# Fitting a helical minibinder to a PH domain-containing protein

How do you grip a surface that is oily in one place and polar right beside it? Our target, a PH domain-containing protein from Cytophagia, presents aromatic and aliphatic side chains alongside charges, amides and exposed backbone. A binder must cover the former without stranding the latter.

Here is the target: MKTVKPTGILESLRFYAAIGINILIVYLYMETSETKFPLSYAVCTLLVVNMFSYFVGVSDHYQFEYDDQHLVVTNTWNPLFHQRYSIKSLERVEFDYFNNVGRGVRIYYENSKDVFVCASFDDRLKMMAAEINDLIKASK

And here is our 68-residue starting binder: SEEEARRVARESARALEEAAADFDPSDPDDGDIIALLYKFFRGPFLVLFPSPRAAGIIDDAYERIYAR

Predicted structure:
């Protein structure tokens, strides 16, 4: 079984930037917290920033595991997500770029498609799509 | 249910298009903002409704923004 996964959560440049913004927000509030409501304002700001960061991140942290029988899609930021495809039932898999979003795949199945984005800098998604298409052809 | 997922996806797609209306997809900085908006609507959707098919409605809205 082969695995294609995103850059790890700790290795994501966007994740490190989000941490930096949290530290900056805390620092700025500590320097200017002279008002009667400094803690609640800081807490609300951190909650909103981190909620936004989580939802942005969960949208592009899909992981793929595959062999000659199955393709499994999971999400490293949402462990409850699990989608399983039988190679025999797939029509094809296309590698593509979504404008400004990143690298992803389209999985064609039952006359429709499912799209998954993977925050990765390597070309393993393109190789994966080619290998899965060969497996699909061999399964017919 | 799948019907509920599609209804929420259509509402999310409309919200995405409305939020992106003031941004020019050909401008690199605006393009990055549009991409963040797309992720903000798509990410929570698949957490609440694990239906990649219904999420395609949001994906189609993103493609429409770049077609204008």

The binder makes contact mainly through its second and third helices. Each mutant is built on the running best and compared with it. Every structure and outcome here is computed, and none is measured.

## A35I/P50M

A35I/P50M seems to hurt predicted binding badly. Binder A35 rests against target N100 and V101, and binder P50 against target F81. The mutant has no reliable pose, so crowding by either larger side chain is only a guess.

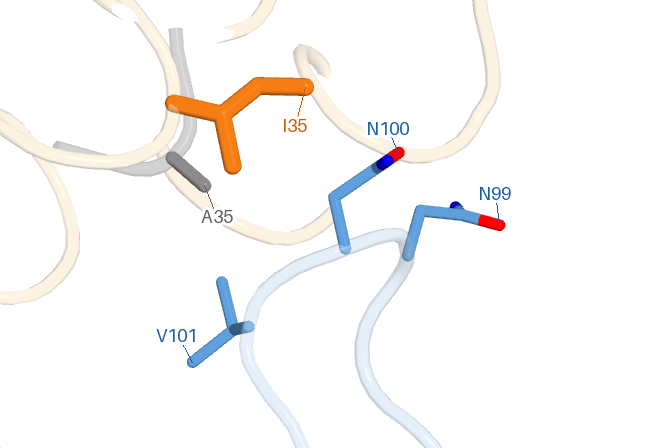
A35I overlaid on the earlier pose near target N99, N100 and V101, with the old side chain gray, the new one orange and target residues blue. The close-ups each come from a single predicted structure, whose polar contacts are dashed; only those that persist from model to model count as bonds in the text.

## K39F/R42I

With K39F/R42I, computed affinity declines. Binder K39 forms a salt bridge with target D60, and binder R42 hydrogen-bonds to the backbone of target V115. Neither hydrophobic replacement can do that. In a shifted pose, the phenylalanine touches only target V101 and the isoleucine finds no lasting partner.

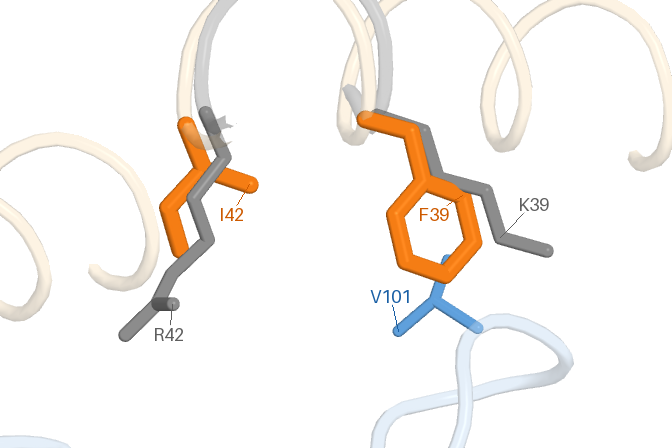
K39F/R42I near target V101, with the old binder overlaid on the new pose.

## L46N/P50G

L46N/P50G gives a binder predicted to be tighter. Where leucine only grazes the target, binder N46 lies against target V58, Y62 and F81 and hydrogen-bonds to target Y62 and N78. The glycine gives up proline's contact with target F81 but may let the loop relax. We cannot divide the credit, and both substitutions enter the running best.

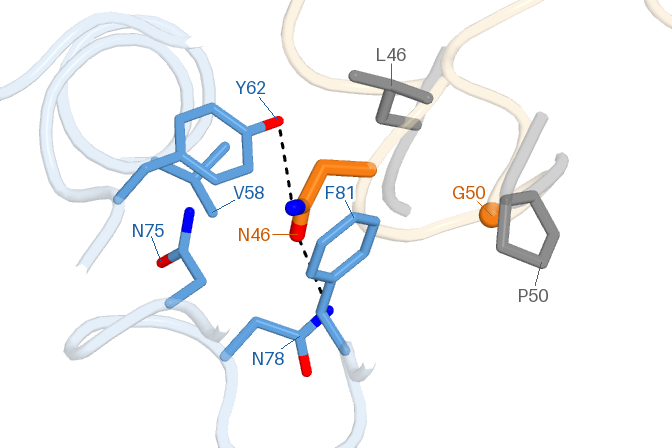
L46N/P50G beside target V58, Y62, N75, N78 and F81.

## G43M/R53F

After G43M/R53F, the modelled interface is far less stable. Binder G43 makes a backbone hydrogen bond to target S59, while binder R53 hydrogen-bonds to target Y109 and S112 and pairs with target D114. No trustworthy pose emerges. Bulk at the glycine or loss of the arginine's network could each explain that.

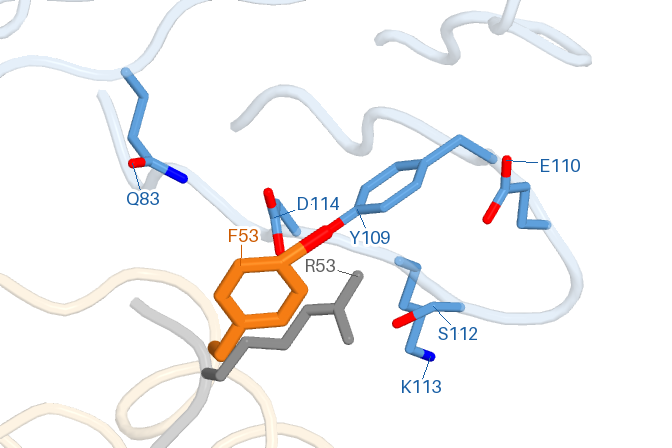
R53F near target Y109, E110, S112 and D114.

## P52S/Y66S

When we introduce P52S/Y66S, predicted binding weakens sharply. Binder P52 sits on target D114 and F116, and binder Y66 leans on target N99 while hydrogen-bonding to target N100. Neither serine holds a contact, probably for want of a ring's surface, and binder R42 also loses its backbone partner.

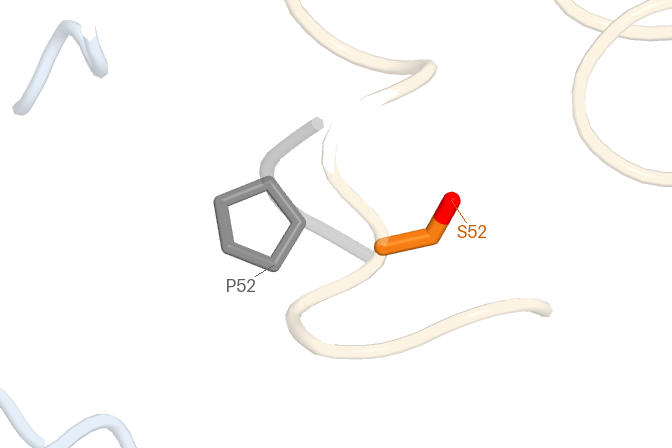
P52S, with the old binder overlaid on the new pose and no target residue near enough to draw.

## V47L/D59E

Against the running best, V47L/D59E ranks far lower for predicted binding. Binder V47 nestles among target Y54, F55 and V58, but leucine keeps only F55. The glutamate trades contact with target V115 for salt bridges to target R106 and K113. The pose moves, and the new ion pairs apparently cannot repay the lost fit.

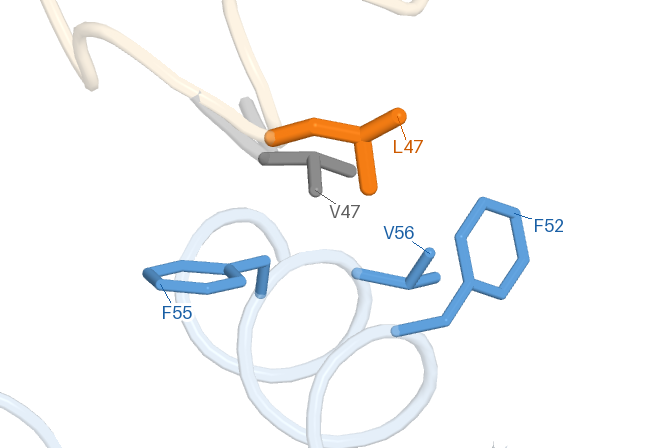
V47L near target F52, F55 and V56, with the old binder overlaid on the new pose.

## Y38D/N46R

Y38D/N46R appears very damaging to predicted binding. Aspartate loses the tyrosine's packing on target V101. As the binder shifts, the arginine abandons asparagine's partners and pairs with target D60, close to the like charge of target R14. Either substitution could drive the rearrangement.

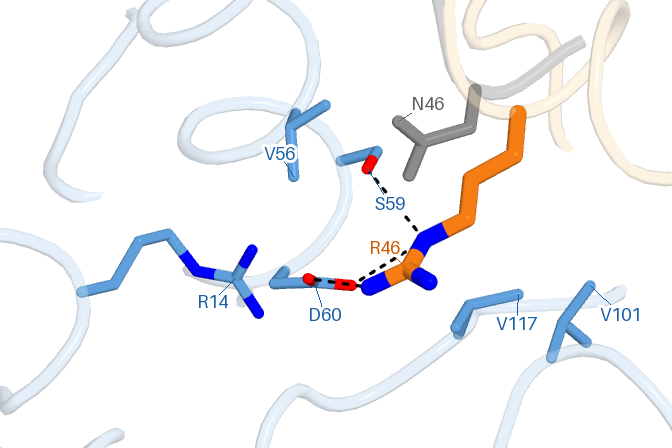
N46R near target R14, D60, V101 and V117, with the old binder overlaid on the new pose.

## S26D/P44M

In silico, S26D/P44M improves affinity. Binder position 26 has no stable target contact before or after, and methionine lies on target F55 just as proline does. Elsewhere, binder R42 gains a hydrogen bond to target Y62. Removing a helical proline may help, though these contacts do not settle the cause. We carry both substitutions forward.

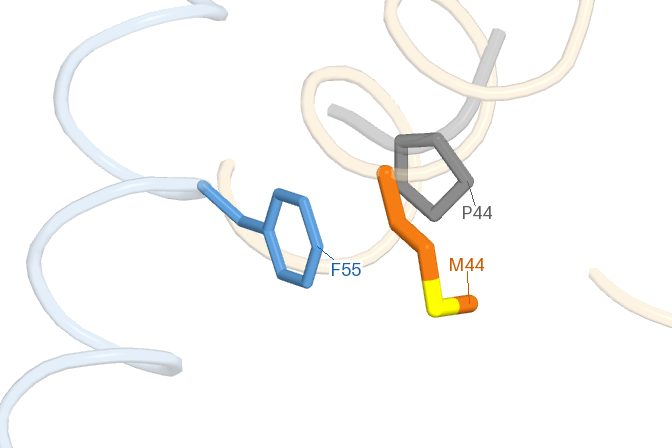
P44M against target F55.

## F40N/V47F

F40N/V47F is predicted to be a looser binder. Binder F40 covers target F52 and F55, whereas asparagine reaches only F52. At binder position 47, phenylalanine keeps target Y54 and F55 but misses V58. Both changes plausibly leave this oily patch less well covered.

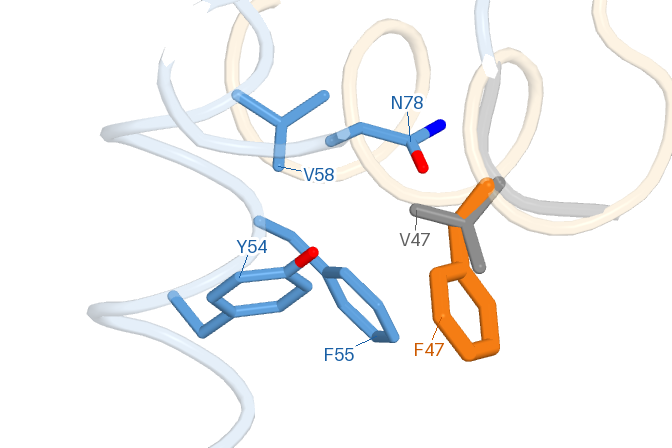
V47F beside target Y54, F55, V58 and N78.

## D32F/N46L

The modelled interface after D32F/N46L is about as stable as before. Phenylalanine drops the aspartate's hydrogen bond to target N100, and leucine drops those to target Y62 and N78. So these bonds look dispensable, which cautions us against crediting N46 alone for the earlier gain. The running best stays.

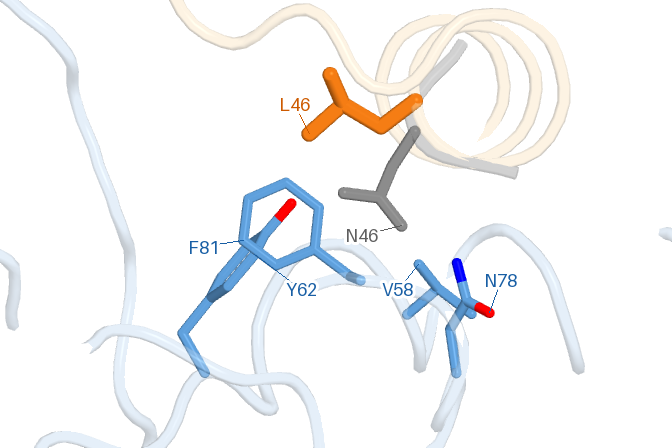
N46L beside target V58, Y62, N78 and F81.

## G31A/V47A

Introduce G31A/V47A, and predicted binding weakens. Binder position 31 only brushes target N100 either way. Alanine at 47 retains target F55 but loses Y54 and V58. Both larger and smaller residues now give up contacts here, suggesting that valine's shape fits.

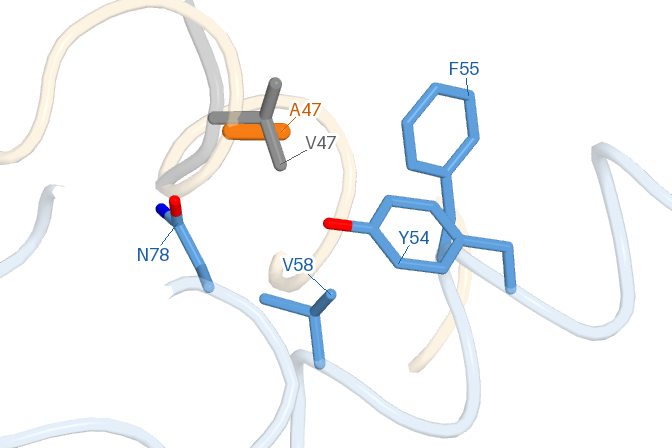
V47A beside target Y54, F55, V58 and N78.

## G31E/Y66M

G31E/Y66M ranks level with the running best for predicted binding. The glutamate settles against target N100, while methionine loses tyrosine's hydrogen bond to that residue and scarcely reaches target N99. Either the changes offset each other or neither matters much. We keep neither.

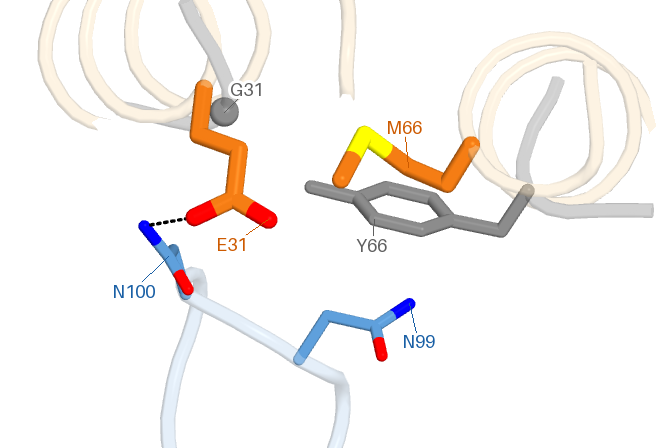
G31E/Y66M near target N99 and N100.

## G31R/R42Q

G31R/R42Q looks severely harmful to predicted binding. The new arginine, like glycine, hardly meets target N100. Glutamine at 42 touches target V117 but forfeits contact with target S59 and hydrogen bonds to target Y62 and V115. That makes R42Q the likelier cause, though it is not isolated.

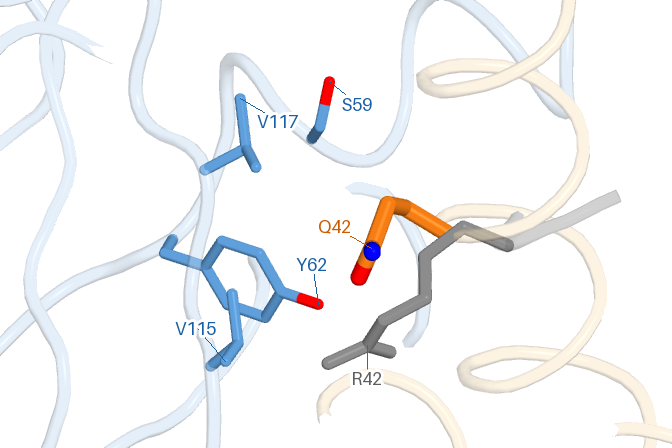
R42Q among target S59, Y62, V115 and V117.

## P52T/D60N

Computed affinity falls with P52T/D60N. In the running best, binder P52 touches target F81, Q83, D114 and F116. Threonine holds none of them, and neighboring binder R53 loses its salt bridge to target D114. Binder position 60 remains marginal to target K113, so suspicion falls on losing the proline.

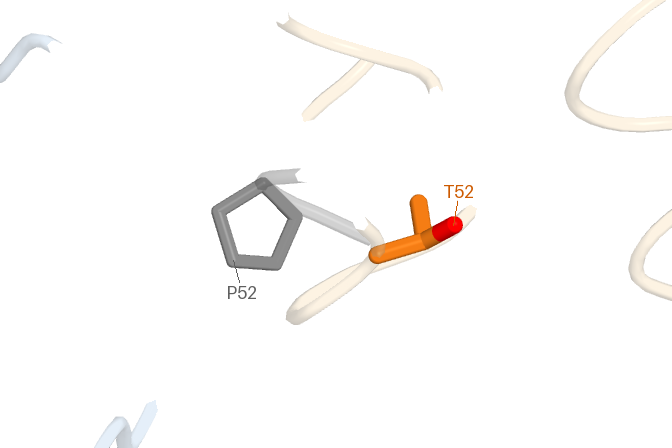
P52T, with the old binder overlaid on the new pose and no target residue near enough to draw.

## R42Q/Y66R

Next comes R42Q/Y66R, a much looser binder in the prediction. Glutamine again loses the hydrogen bonds of binder R42. Arginine at 66 leaves target N99 and N100 to pair with target D96, but approaches positively charged target R106. Both mutants containing R42Q fare very poorly, which points toward that shared substitution.

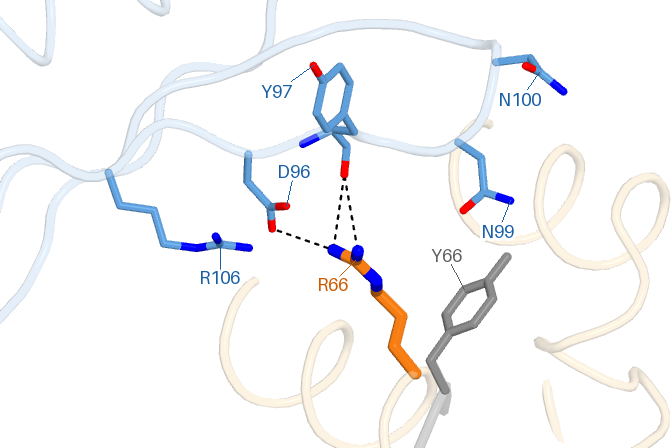
Y66R near target D96, Y97, N99, N100 and R106.

## D32F/N46E

D32F/N46E leaves the modelled interface less stable. Phenylalanine again finds no partner. Glutamate hydrogen-bonds to target Y62, N75 and N78 but loses target V58. This mutant differs from the neutral D32F/N46L only at binder position 46, so glutamate compares poorly with leucine, perhaps because partly burying a charge is costly.

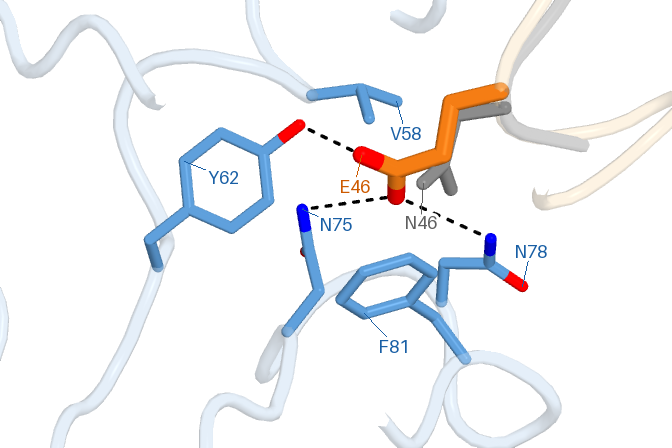
N46E among target V58, Y62, N75, N78 and F81.

## A35V/E63D

A35V/E63D ranks below the running best for predicted binding. Valine keeps alanine's contacts with target N100 and V101, but binder D32 and K39 lose their respective holds on those residues, hinting at crowding. The shorter aspartate at 63 no longer forms a salt bridge with target R106. Either could account for the decline.

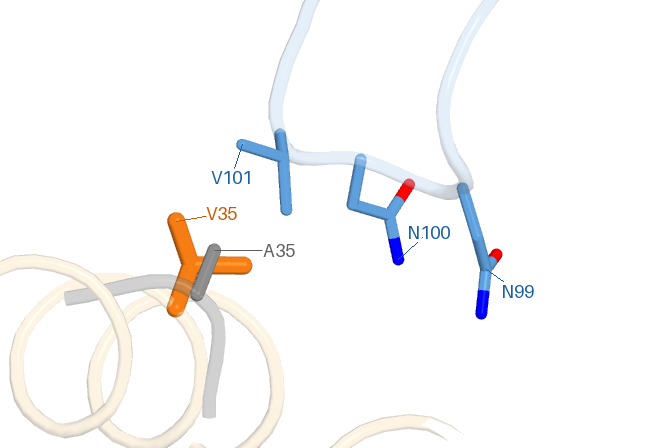
A35V beside target N99, N100 and V101.

## What this target wants

The best design overall carries S26D/P44M/L46N/P50G. It has a confidently modelled interface and is predicted to bind far better than the starting design.

Its sequence is: SEEEARRVARESARALEEAAADFDPDDPDDGDIIALLYKFFRGMFNVLFGSPRAAGIIDDAYERIYAR

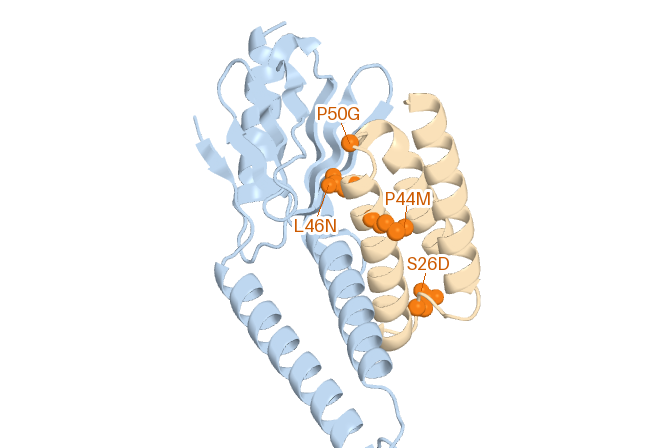
The final complex, with the target pale blue, the binder pale orange and side chains that differ from the start as orange spheres.

Because substitutions come in pairs, our lessons are inferences. The predictions favor well-fitted hydrophobic cover for the target helix spanning F52 to V58, supplied by binder F40, M44 and V47. They also favor binder P52 against target F81 and F116, and possibly binder Y38 against target V101.

Around that packing, they favor long charged side chains: binder K39 for target D60, binder R42 for target Y62 and the V115 backbone, binder R53 for target D114, and binder E63 for target R106. Binder position 46 accepts neutral asparagine or leucine, while the hydrogen bonds from binder D32 and Y66 appear negotiable.

The predictions argue against added bulk at binder A35 and G43, resizing V47, replacing R42 or P52, and placing a charge at 46. On this surface, a new salt bridge is no guarantee of better predicted binding when existing contacts are lost along the way.